Changes to a minibinder and their predicted effects

The target is the Impact N-terminal domain-containing protein from Helicobacter.

Target sequence: MLQLQKTSQGFYEVKGSKFLSFLTPIEEFETTLQTLRAEHPKAVHFVTATRIKEVQICESFSDDGEPKGSSGVPTLNVLRGENLINVGAVSVRYFGGTLLGVGGLVRAYTQAIQEAVKNAKDLGLLFPYEELIQWEISPSYALLNQVLYLCEKSKIKILHRDFLSSSVKLTLSANIANKESFEALCESEAILLC

Starting binder sequence: MLTLFELYYVLGQSEKLADLYDEFMEENYPDLSGENLSDEEYEYVEDNFEEILEGFKEYLKENGAYEEFLEATQ

All structures and shifts in binding described here are computed predictions, not experimental observations.

Trial 1. The binder's Y21, in helix 2, grazes target V102 and G103. Is Y21H expected to increase affinity?

Prediction: No, a decrease is expected. H21 keeps only a faint contact with target G103, perhaps because the smaller, more polar ring covers this patch less well. The starting design remains the template.

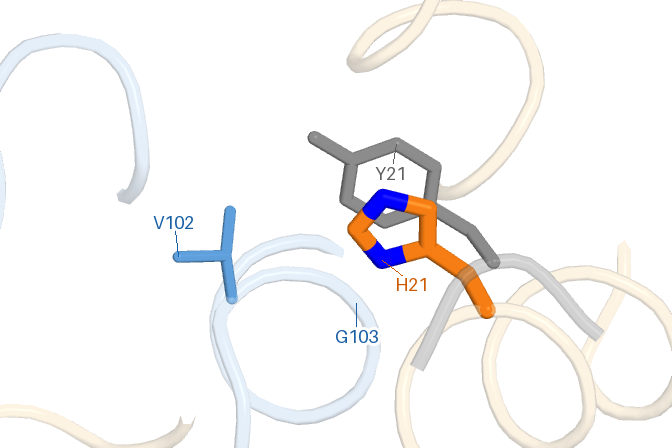
Y21H beside target V102 and G103, with the old side chain gray, the new one orange and target residues blue. These views use one predicted model apiece and draw its polar contacts as dashes; the text counts only contacts that most of the models share.

Trial 2. Binder F5 rests on target G69 and V73, L11 brushes target G103, V106 and R107, and G34 skims target L100 to V102. Binder E35 forms a salt bridge with target R93 and a hydrogen bond to the target's L100 backbone. Hypothetically, would F5Y/L11A/G34N/E35D make this binder worse at binding the target or better?

Prediction: Much worse. No reliable bound structure emerges. Aspartate may be too short to reach the partners of E35, but any of the four changes could contribute.

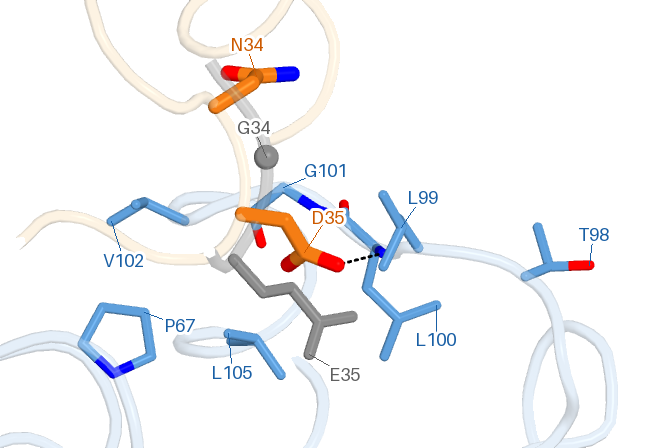
E35D and G34N near target P67, T98 to V102 and L105.

Trial 3. Binder L11, in helix 1, only just reaches target G103, V106 and R107. What does L11F mean for target engagement?

Prediction: Probably much stronger engagement. F11 settles against target G103 and V106, where the larger ring plausibly fills space left open by glycine. In the binder's loop, L37 meets target P67, and E35 trades packing against target L100 for a backbone-to-backbone hydrogen bond with it. Binder F5 loses target G69. This design becomes the template.

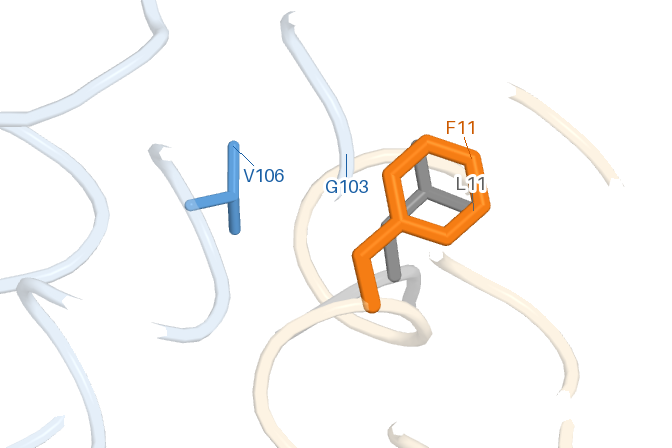
L11F beside target G103 and V106.

Trial 4. Binder Y9 lies against target N77, F11 and A18 both cover target G103, and E35 pairs with target R93. How would you describe the impact of Y9F/F11Y/A18V/E35K on binding?

Prediction: Strongly negative, most likely. The binder cannot be placed with confidence. Lysine may be repelled by target R93 and valine may crowd target G103, though neither change is tested alone.

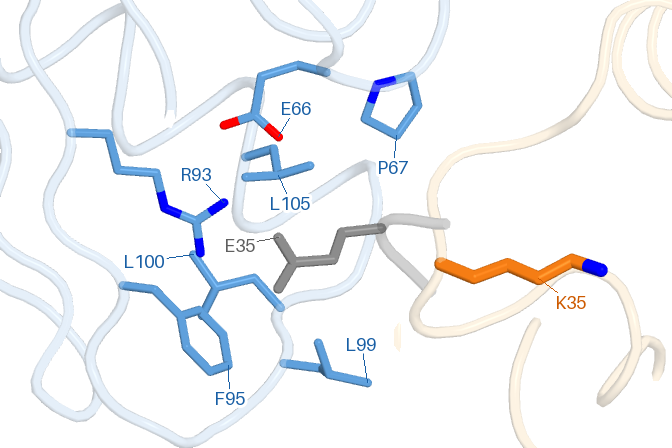
E35K, overlaid on the template's pose, near target E66, R93, L99 and L100.

Trial 5. Binder Y8 contacts target G69, V102 and V106, while D22 hydrogen-bonds to the target backbone from V102 to G104. Binder E35 and L37 meet target R93 and P67, respectively. Should Y8A/D22E/E35F/L37K be a priority to make?

Prediction: No, modelled binding falls sharply. The bound arrangement is uncertain. Losing an aromatic contact while disturbing two polar anchors could explain the fall.

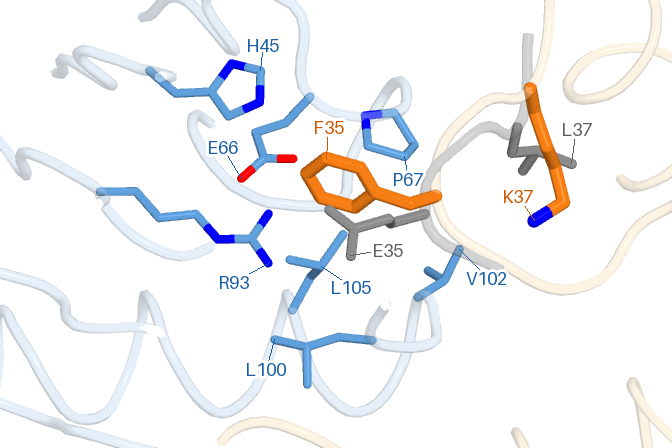
E35F and L37K, overlaid on the template's pose, near target E66, P67, R93 and L100.

Trial 6. Binder E15, in helix 2, lies along target R107 and forms a salt bridge with it. Suppose E15D is introduced: what happens to binding?

Prediction: It probably weakens greatly. D15 keeps both interactions, so the local contacts do not explain the loss. The shorter side chain may shift the binder, since L37 leaves target P67, F5 moves from target V73 to G69, and E35 swaps its backbone-to-backbone bond with target L100 for packing.

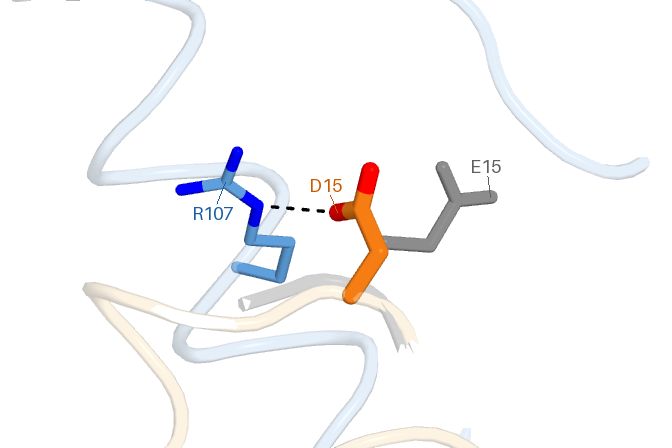
E15D beside target R107.

Trial 7. Binder F5 touches target V73, E15 pairs with target R107, D22 holds the target backbone at V102 to G104, and G34 skims target P67 and L100 to V102. Is F5D/E15D/D22Y/G34Q expected to increase affinity?

Prediction: No, a large decrease is expected. There is no dependable model of the complex. E15D is already costly alone, and a bulky tyrosine is unlikely to reproduce the hydrogen bonds of D22.

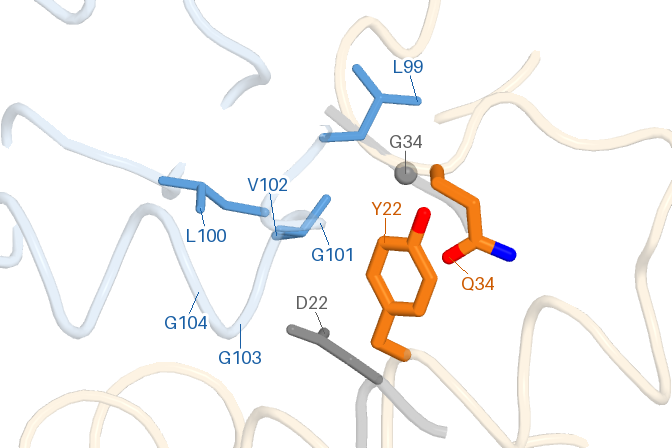
D22Y and G34Q near target L99 to G104.

Trial 8. Binder A18 sits against target G103, while E35 pairs with target R93 and lies against target P67, L99 and L105. In principle, would A18Q/E35M leave the binder worse at holding the target, or better?

Prediction: Far worse. The binder's position is unresolved. Methionine could suit the leucines but cannot form a salt bridge, and glutamine may be too large for the space at position 18.

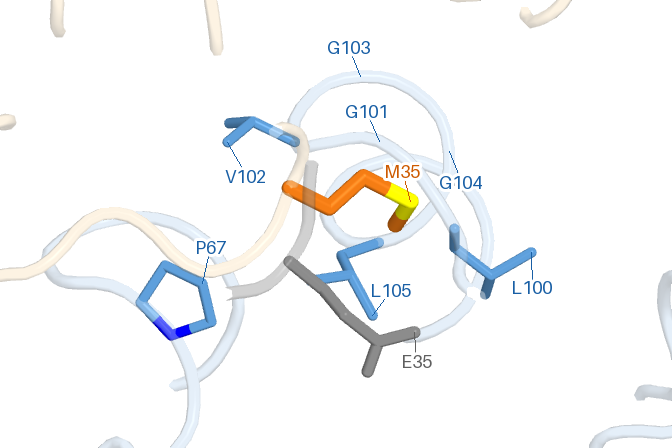
E35M, overlaid on the template's pose, near target P67 and L100 to L105.

Trial 9. Binder E15 and E35 form salt bridges with target R107 and R93, respectively. What is the consequence of E15Y/E35L for target engagement?

Prediction: Probably much weaker engagement. No convincing complex forms in the model, possibly because both target arginines lose their acidic partners.

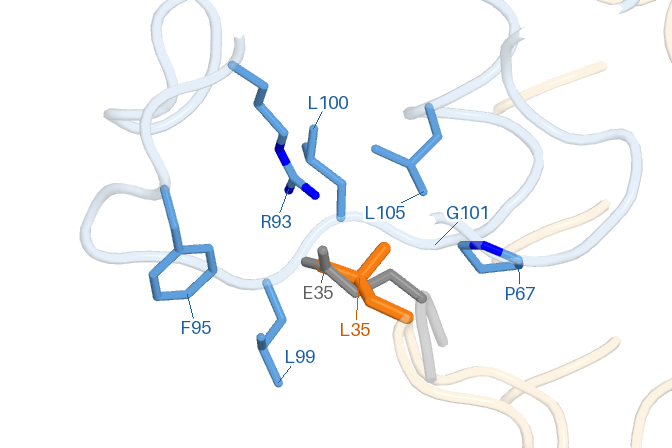
E35L near target R93, F95, L99, L100 and L105.

Trial 10. In binder helix 3, E43 lightly touches target K68, and D47 has no lasting contact with the target. What is the impact of E43Y/D47N on binding?

Prediction: Positive, most likely. Y43 lies against target K68, while N47 still has no steady partner. An aromatic ring can cover the hydrocarbon stretch of lysine, which may explain the gain, although D47N could also contribute. Both changes join the template.

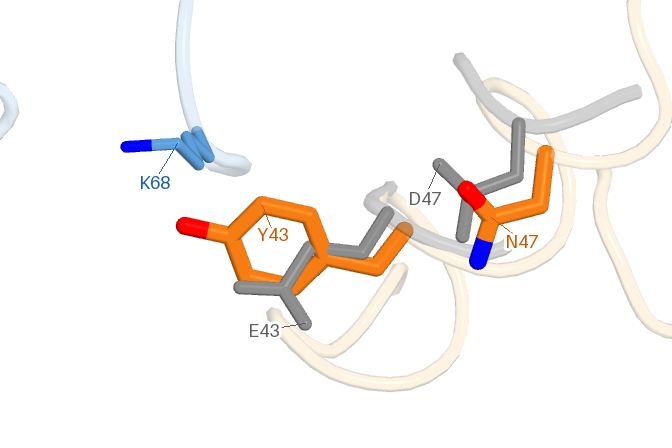
E43Y and D47N with target K68.

Trial 11. Binder F5 rests on target V73 and Y42 on target K68, whereas L2 and E41 make no steady target contact. Does L2M/F5L/E41D/Y42F deserve priority?

Prediction: Yes, computed binding rises. F42 stays against target K68, L5 only grazes target G69, and M2 and D41 remain without partners. Binder Y8 picks up contact with target V106, so helix 1 may sit better, but the contacts single out no cause. All four changes enter the template.

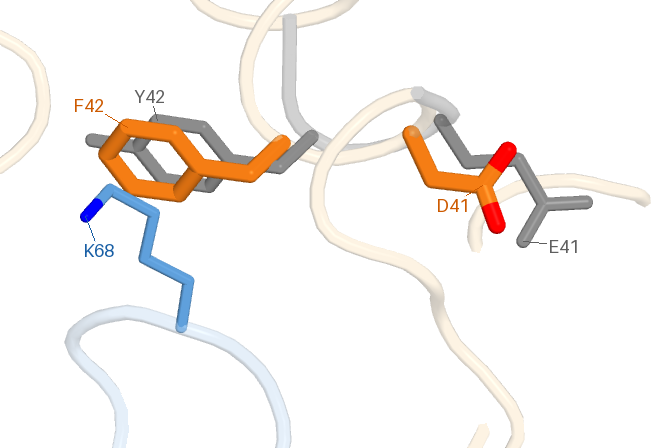
Y42F and E41D with target K68.

Trial 12. Binder F11 covers target G103 and V106, and the backbone of G12 hydrogen-bonds to target R107. Suppose F11E/G12F is introduced: how does binding respond?

Prediction: It probably weakens greatly. The new contacts cannot be trusted. A charge is likely unwelcome on this nonpolar patch, and a ring in place of glycine may crowd the target helix.

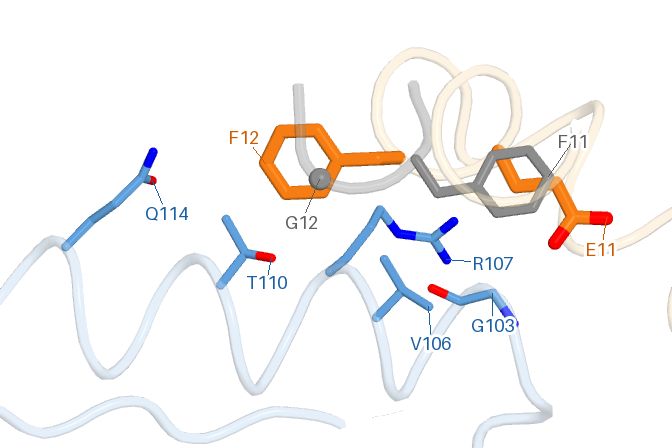
G12F and F11E near target G103, V106, R107, T110 and Q114.

Trial 13. Binder L5 grazes target G69, Y9 contacts target N77, F11 covers target G103 and V106, and F42 meets target K68. Is L5F/Y9P/F11L/F42Y expected to increase affinity?

Prediction: No, a decrease is expected. P9 and L11 make only faint contacts, while Y42 keeps target K68. Binder F5, G12 and A18 gain contacts with target V73, Q111 and R107, respectively. These gains seem not to offset the lost rings at positions 9 and 11, and proline may also strain helix 1.

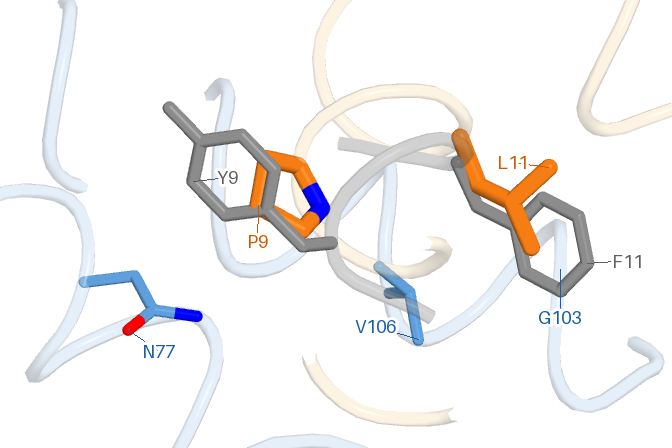
F11L and Y9P near target N77, G103 and V106.

Trial 14. Binder F11 lies on target G103 and V106, and L37 on target P67, while M1 and L32 have no steady target contact. Hypothetically, would a design carrying M1G/F11V/L32V/L37P be worse at binding the target or better?

Prediction: Worse. P37 still meets target P67, but G1, V11 and V32 have no lasting partners. Binder E35 loses its salt bridge, along with its closeness to like-charged target E66. Target R107 loses packing from binder E15 and gains a hydrogen bond to the binder's Q13 backbone. Valine is plausibly too short at position 11, though the loop changes may matter too.

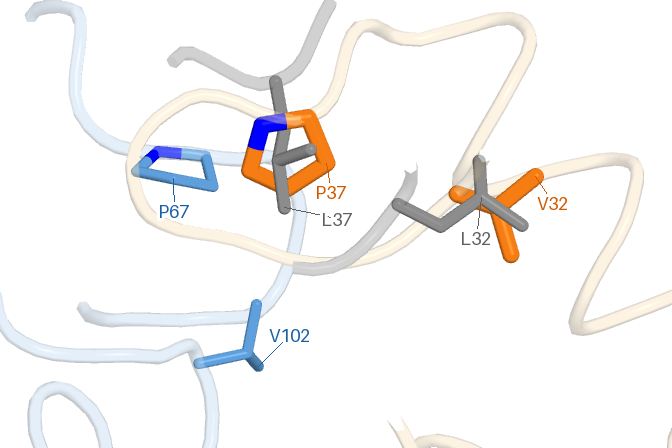
L37P and L32V near target P67 and V102.

Trial 15. Binder F42 rests against target K68. What does F42Y mean for target engagement?

Prediction: Probably no real change. Y42 makes the same contact, suggesting that the hydroxyl matters little and that the gain in trial 11 owes more to the other changes. The template keeps F42.

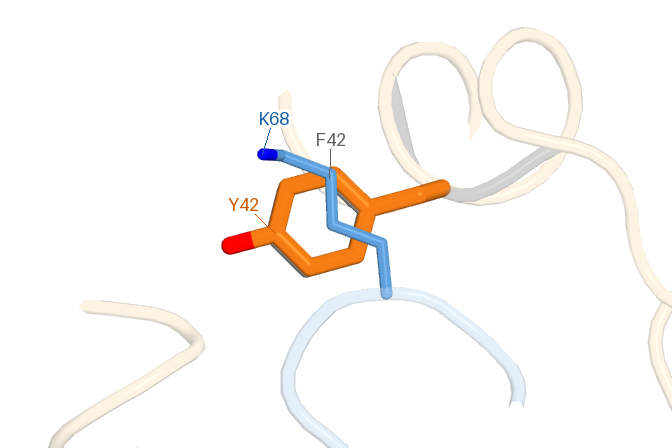
F42Y beside target K68.

Trial 16. Binder F11 covers target G103 and V106, E15 lies along target R107, E35 pairs with target R93, and L37 touches target P67. How would you describe the impact of F11Y/E15S/E35L/L37Q on binding?

Prediction: Strongly negative, most likely. No clear binding arrangement is found. Losing the carboxylate of E35 is a plausible cause, but the other three changes also alter contact residues.

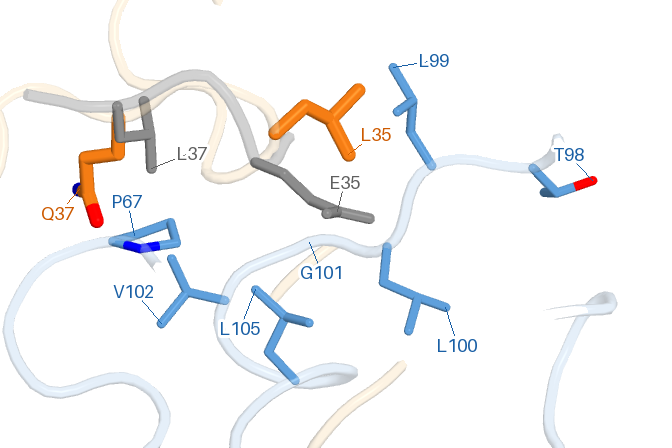
E35L and L37Q near target P67, T98 to V102 and L105.

The best design is the template from trial 11, which carries L2M/F5L/L11F/E41D/Y42F/E43Y/D47N. It is predicted to bind far better than the start, with a confidently modelled interface.

Final binder sequence: MMTLLELYYVFGQSEKLADLYDEFMEENYPDLSGENLSDEDFYYVENNFEEILEGFKEYLKENGAYEEFLEATQ

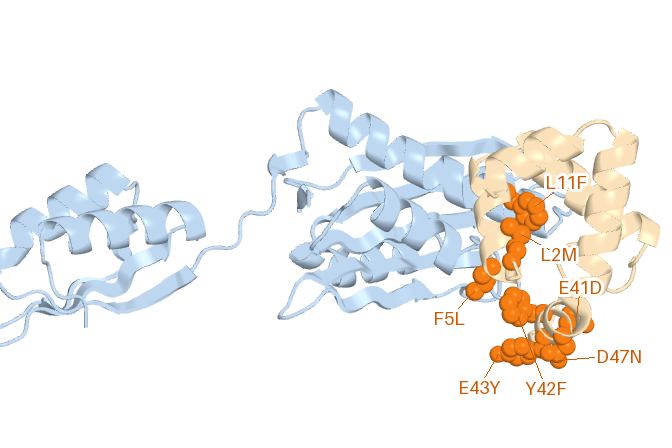
The final complex, with the target pale blue, the binder pale orange and side chains that differ from the start as orange spheres.

The predictions favor a binder that closely covers the target helix from V102 to R107. Phenylalanine at binder position 11 gives the clearest gain, alongside Y8 on target V102 and V106 and Y9 on target N77. Small residues at binder positions 12 and 18 appear to suit the close approach, and tyrosine is preferred to histidine at 21.

They also favor keeping three acidic binder residues: D22 at the backbone of that target helix's first turn, E15 along target R107, and E35 at target R93 and the L100 backbone. Even shortening E15 to aspartate is costly. Every design that replaces D22 or E35 fares far worse, though always with other changes present.

At the target's P67 and K68, the predictions favor a nonpolar residue at binder position 37 and aromatic rings at 42 and 43, with either phenylalanine or tyrosine at 42. They disfavor designs that remove the acidic anchors, put a smaller or charged side chain at 11, add bulk at 12 or 18, or place proline in helix 1, although most of that evidence comes from combined changes.